# Reshaping a nanobody against a DNA alkylation repair enzyme

The target was a DNA alkylation repair enzyme, or possibly one domain of it, and the binder was a 126-residue nanobody.

Target sequence: MVSTITLIKNNDFIDIIRLSEMLLNHKHDLMHKAVGWMLREMGKKDNELLVQFLEKHAAVMPRTMLRYAIEKFEEEKRRYYMGLKKK

Starting nanobody: QVQLQESGGGLVQAGGSLRLSCAASGNSFDDYYMGWYRQAPGKERELVASITRAGFPKYADSVKGRFTISRDNAKNTVYLQMNSLKPEDTAVYYCAAIDVFRATSYYMIEGDVDYWGQGTQVTVSS

The site was mostly helical, with the target's E48, V51, Q52, E55 and K56 along one stretch and its F73, K77, Y80 and Y81 nearby. Residues are numbered sequentially along each chain, without an antibody numbering scheme.

The structures and binding effects here are a prediction model's presumably reasonable guesses, and none was measured. Each step altered the incumbent, the best design so far, and was judged against it.

## The three binding loops

The first step combined A to L at position 54, in CDR2, with Y to V at position 106, in CDR3, and was predicted to be harmful. The binder's A54 had nestled against the target's Y80 and Y81, with a backbone hydrogen bond to E55. Its Y106 had touched the target's I17, L49 and Q52. The variant could not be placed reliably, so neither change could be singled out, and the starting design stayed.

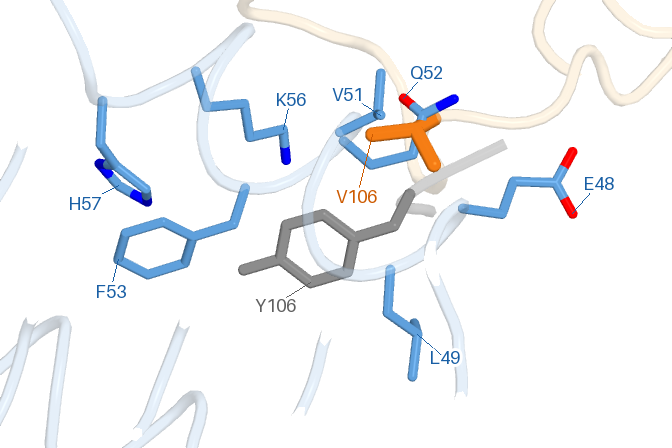
Y to V at position 106, with the variant laid onto the earlier pose near target L49, Q52 and F53; the old side chain is gray, the new one orange and target residues blue. In every panel, a dashed line is a polar contact in that particular model; only those that persist from model to model count as bonds in the text.

Next came Y to S at position 33, in CDR1, which was expected to help. The tyrosine had lain against the target's Q52 and E55, hydrogen bonding to Q52, whereas serine made no consistent contact. The gains appeared in CDR3: the binder's Y106 reached the target's K56 and H57, and its Y107 formed a hydrogen bond to D46. Removing the ring may have let that loop settle differently. This design became the incumbent.

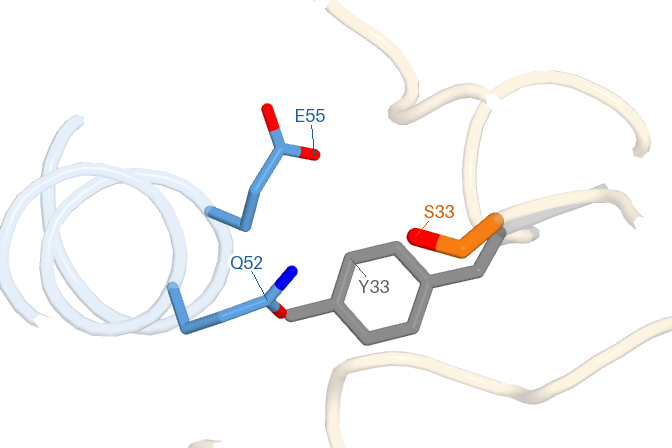
Y to S at position 33, beside target Q52 and E55.

Changing A to Y at position 54 was predicted to be very damaging. No convincing complex emerged, and the alanine stayed. Its methyl group already met the target's Y80 and Y81, so a larger side chain probably had nowhere to go without disturbing the backbone bond to E55. Crowding would also fit the earlier variant carrying leucine here.

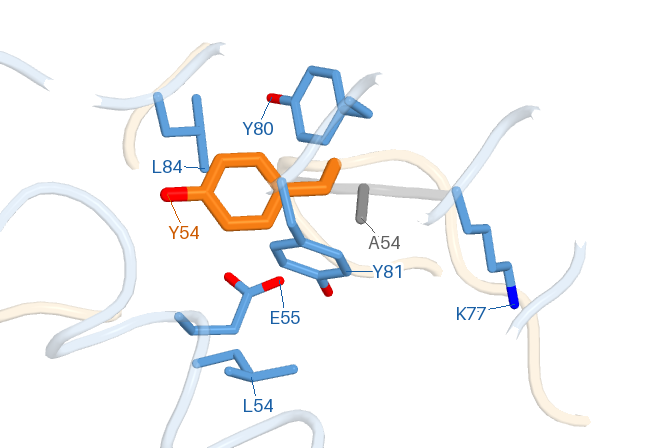
A to Y at position 54, near target E55, Y80 and Y81.

In CDR3, V to E at position 100 was expected to hurt badly. Valine had rested against the target's E55, and with glutamate the binder's placement became uncertain. Bringing two negative charges together was a likely cause. The change was dropped.

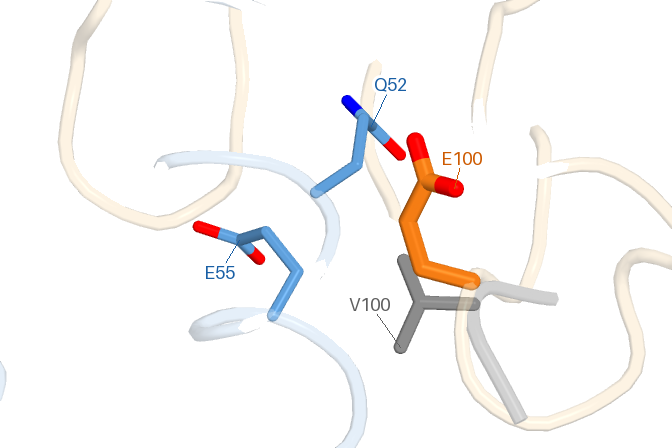
V to E at position 100, beside target Q52 and E55.

## CDR2 and the surface around the target's V51

With F to W at position 56, the nanobody was predicted to bind more weakly. Phenylalanine had sat among the target's V51, F73, K77 and Y81, whose rings and aliphatic carbons suit a flat, nonpolar partner. Tryptophan gave no dependable pose, perhaps because its double ring was too wide, and it was discarded.

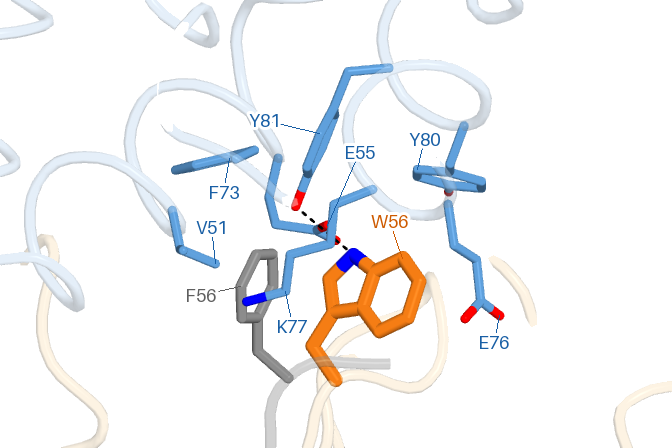
F to W at position 56, among target V51, F73, K77 and Y81.

F to L at position 56 was also predicted to be harmful. Leucine kept the nonpolar character, yet the model could not settle on a complex. Being smaller and branched, it presumably matched the same patch less well than a flat ring. The incumbent kept its phenylalanine.

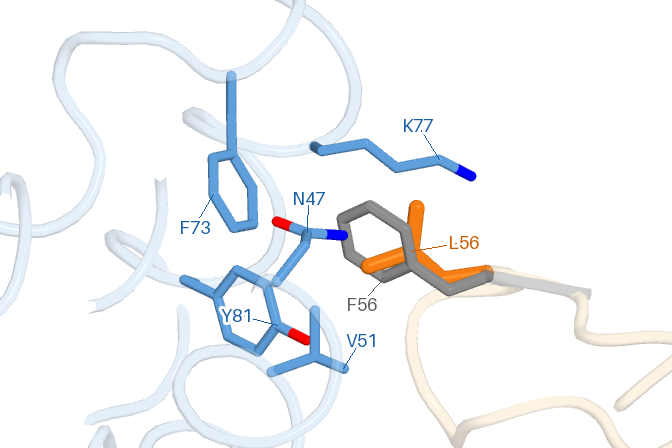
F to L at position 56, near target V51, F73 and Y81.

The following step, T to V at position 52, was predicted to be advantageous. Both side chains lay against the target's V51 and E55, so the contacts alone did not explain the gain. Valine has nearly the shape of threonine, with a methyl replacing the hydroxyl, and that may have suited the nonpolar V51 better. It joined S33 in the new incumbent.

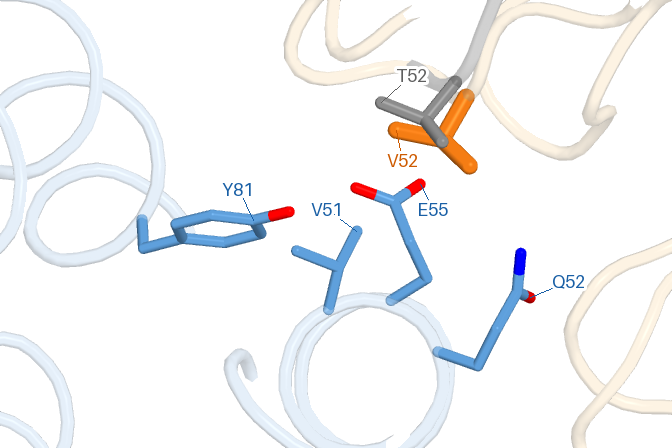
T to V at position 52, against target V51 and E55.

G to L at position 55 was expected to do considerable harm. The glycine had only grazed the target's K77, but leucine left the binder without a credible pose. Glycine can adopt backbone angles that other residues resist, so its value may have been in shaping the CDR2 turn. It was retained.

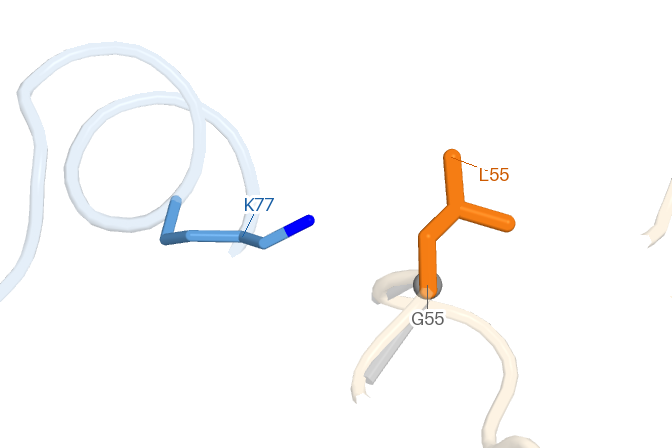
G to L at position 55, next to target K77.

Pairing V to P at position 52 with K to R at position 58 was predicted to be severely damaging. The valine's contacts with the target's V51 and E55 and the lysine's salt bridge to E48 gave way to an unresolved complex. Arginine preserves the charge while proline constrains the backbone, making proline the likelier culprit, though neither was tested alone. Both were set aside.

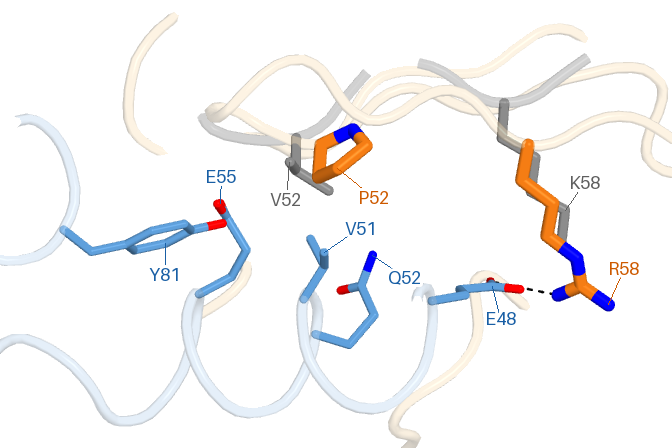
V to P at position 52 and K to R at position 58, near target E48, V51 and E55.

## CDR3 beside the target's K56

Two changes together, F to L at position 101 and A to V at position 103, were predicted to be tolerated, with no clear gain. Leucine only brushed the target's K56, where phenylalanine had packed against it. Position 103 kept its hydrogen bond to K56, plausibly because the bond came from the backbone. The incumbent stood.

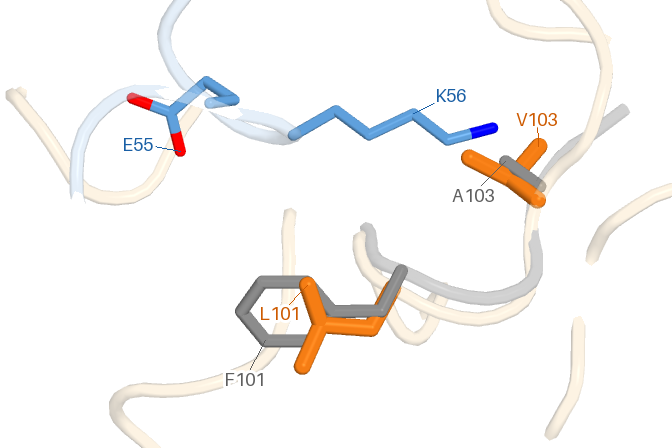
F to L at position 101 and A to V at position 103, beside target E55 and K56.

Y to W at position 106 was predicted to be harmless but no better. In the incumbent, tyrosine lay against the target's I17, L49, Q52 and F53 and hydrogen bonded to E21 and H57. Tryptophan kept that packing and extended it to E21 and K56, but lost both bonds. The extra surface may have roughly offset the loss, and tyrosine stayed.

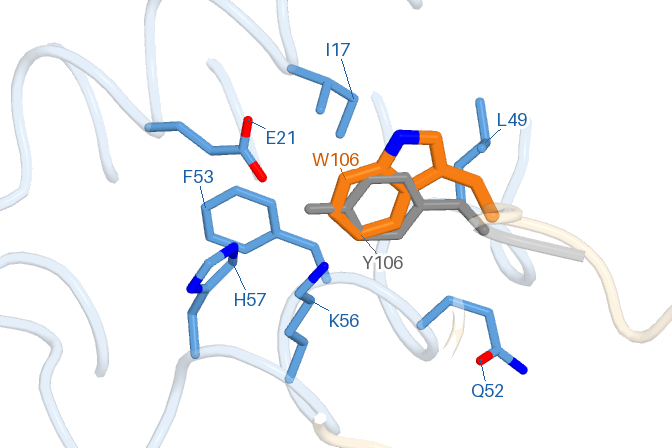
Y to W at position 106, among target I17, E21, L49, F53 and H57.

## The CDR2 turn near the target's K77

Switching G to Y at position 55 was expected to hurt greatly. Tyrosine might have offered the nearby target K77 more surface than glycine did, but no trustworthy arrangement was found. With leucine faring similarly, the turn seemed to need glycine's flexibility or its tiny size. The change was rejected.

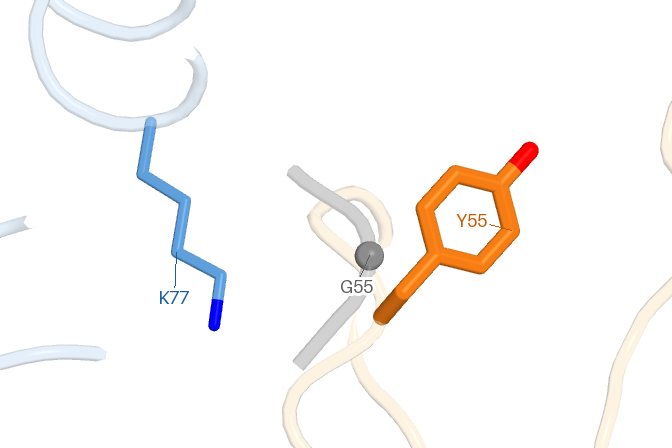
G to Y at position 55, next to target K77.

After F to R at position 56, binding was predicted to be much weaker, and the pose became unclear. Arginine removed the ring from the target's V51, F73 and Y81 patch and introduced a positive charge near K77. Either could have been costly. Phenylalanine remained.

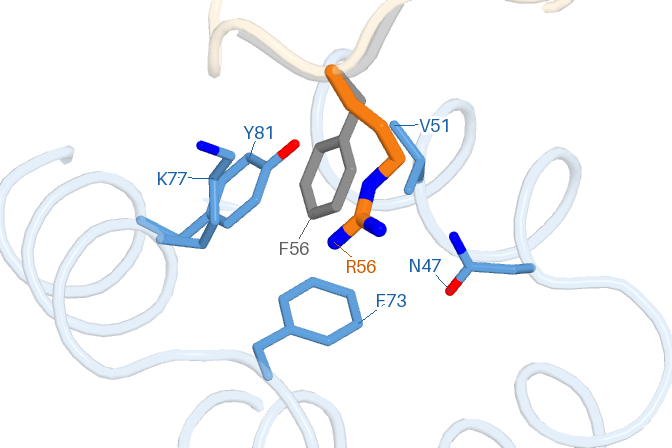
F to R at position 56, with the variant laid onto the earlier pose near target V51, F73, K77 and Y81.

## CDR3 along the target's Q52

Y to V at position 106 together with Y to F at position 107 was predicted to make the nanobody bind more tightly. Valine gave up the tyrosine's reach toward the target's I17, E21 and H57, instead resting on Q52 and E55 with a backbone hydrogen bond to Q52. Position 107 lost its bond to the target's D46 and traded L49 for V51, while staying against E48.

The rest of the loop adjusted too. The binder's V100 left the target's E55 and made a backbone bond to K56, and its T104 made one to Q52. This reseating of CDR3 may explain the gain, which could not be assigned to either change alone. Both entered the incumbent. The result also cast suspicion on L54 in the first step, although the surrounding sequence had differed.

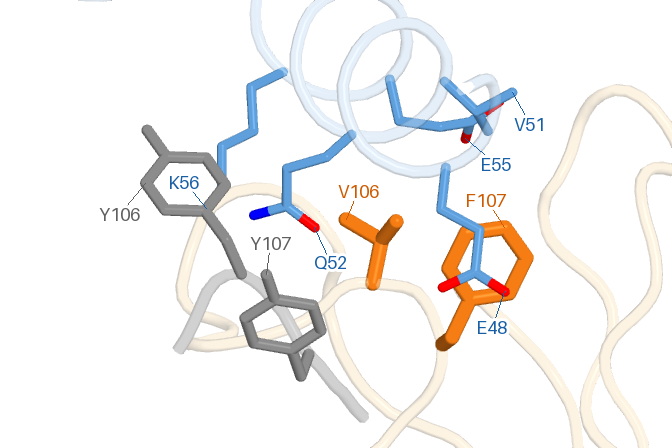
Y to V at position 106 and Y to F at position 107, with the old binder laid onto the new pose near target E48, V51, Q52 and E55.

F to D at position 101, combined with V to Y at position 106, was predicted to be highly damaging. Aspartate made no lasting contact where phenylalanine had met the target's K56, despite the opposite charges. Tyrosine regained the target's I17, F53, E21 and H57, but the backbone bonds from binder positions 100, 103, 104 and 106 disappeared. Those bonds may have mattered more than the tyrosine's reach. The two changes were not separated, and neither was kept.

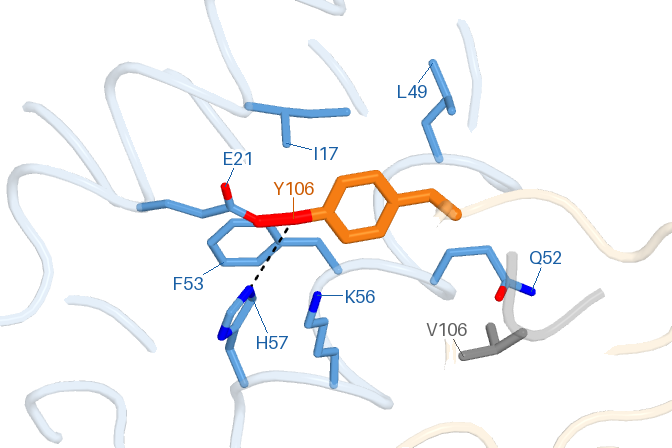
V to Y at position 106, with the old binder laid onto the new pose near target I17, E21, F53 and H57.

## CDR2 and CDR3 around the target's V51 and Q52

The combination of F to A at position 56 and S to G at position 105 was expected to hurt a great deal. It yielded no reliable complex. Alanine removed the ring that met the target's V51, F73, K77 and Y81, whereas the serine had merely skimmed Q52. Losing the ring seemed the likelier cause, but glycine could also have loosened CDR3. The incumbent was unchanged.

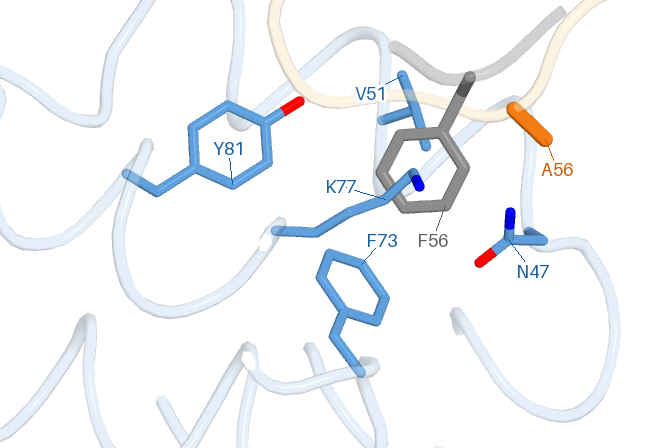
F to A at position 56, with the variant laid onto the earlier pose near target V51, F73 and Y81.

V to H at position 52 was predicted to be very harmful. Valine had fitted against the target's V51 and E55, while the histidine variant could not be positioned with confidence. A larger, more polar ring probably did not suit a space that had accepted threonine and favored valine, so valine stayed.

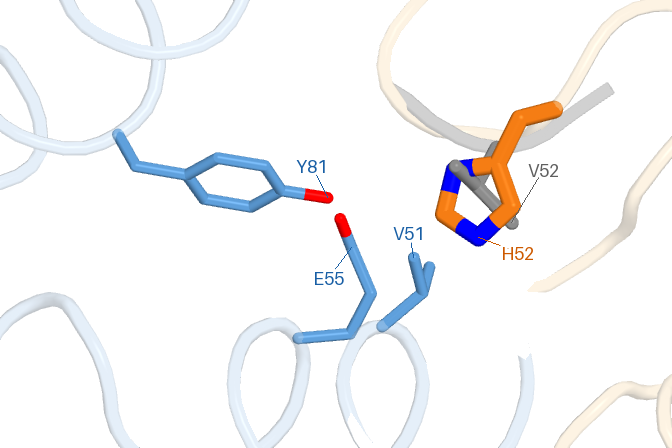
V to H at position 52, near target V51, E55 and Y81.

## The resulting interface

The best design carried four changes: Y to S at position 33, T to V at position 52, Y to V at position 106 and Y to F at position 107. It was predicted to bind much more tightly than the start, though confidence in its interface was only moderate.

Final nanobody: QVQLQESGGGLVQAGGSLRLSCAASGNSFDDYSMGWYRQAPGKERELVASIVRAGFPKYADSVKGRFTISRDNAKNTVYLQMNSLKPEDTAVYYCAAIDVFRATSVFMIEGDVDYWGQGTQVTVSS

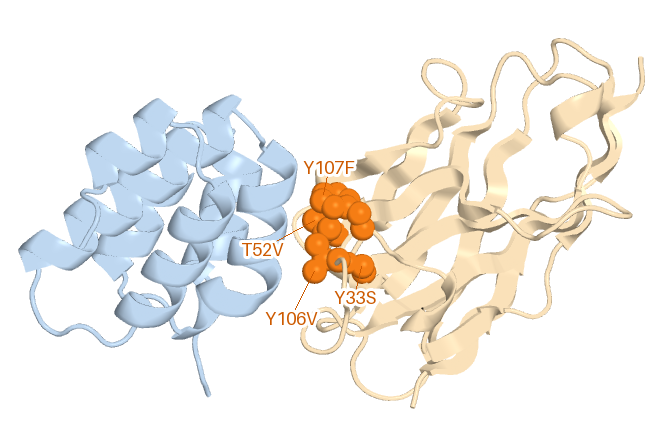
The whole final complex, with the target pale blue, the binder pale orange and side chains that differ from the start as orange spheres.

The predictions favored a closely fitted CDR2: compact, nonpolar V52 against the target's V51, small A54 beside Y80 and Y81, glycine at binder position 55, and F56 in the patch around the target's F73. The binder's R53 and K58 supplied salt bridges to the target's E55 and E48, though R53 was never varied and K58 never alone.

In CDR3, they favored backbone hydrogen bonds to the target's Q52 and K56, with the V106 and F107 pair lying along the helix and a nonpolar residue at position 101. In CDR1, serine at position 33 was preferred to tyrosine despite touching less.

They argued against bulk at binder positions 52, 54 and 55, against every tested replacement for F56, and against a negative charge at position 100, beside the target's E55.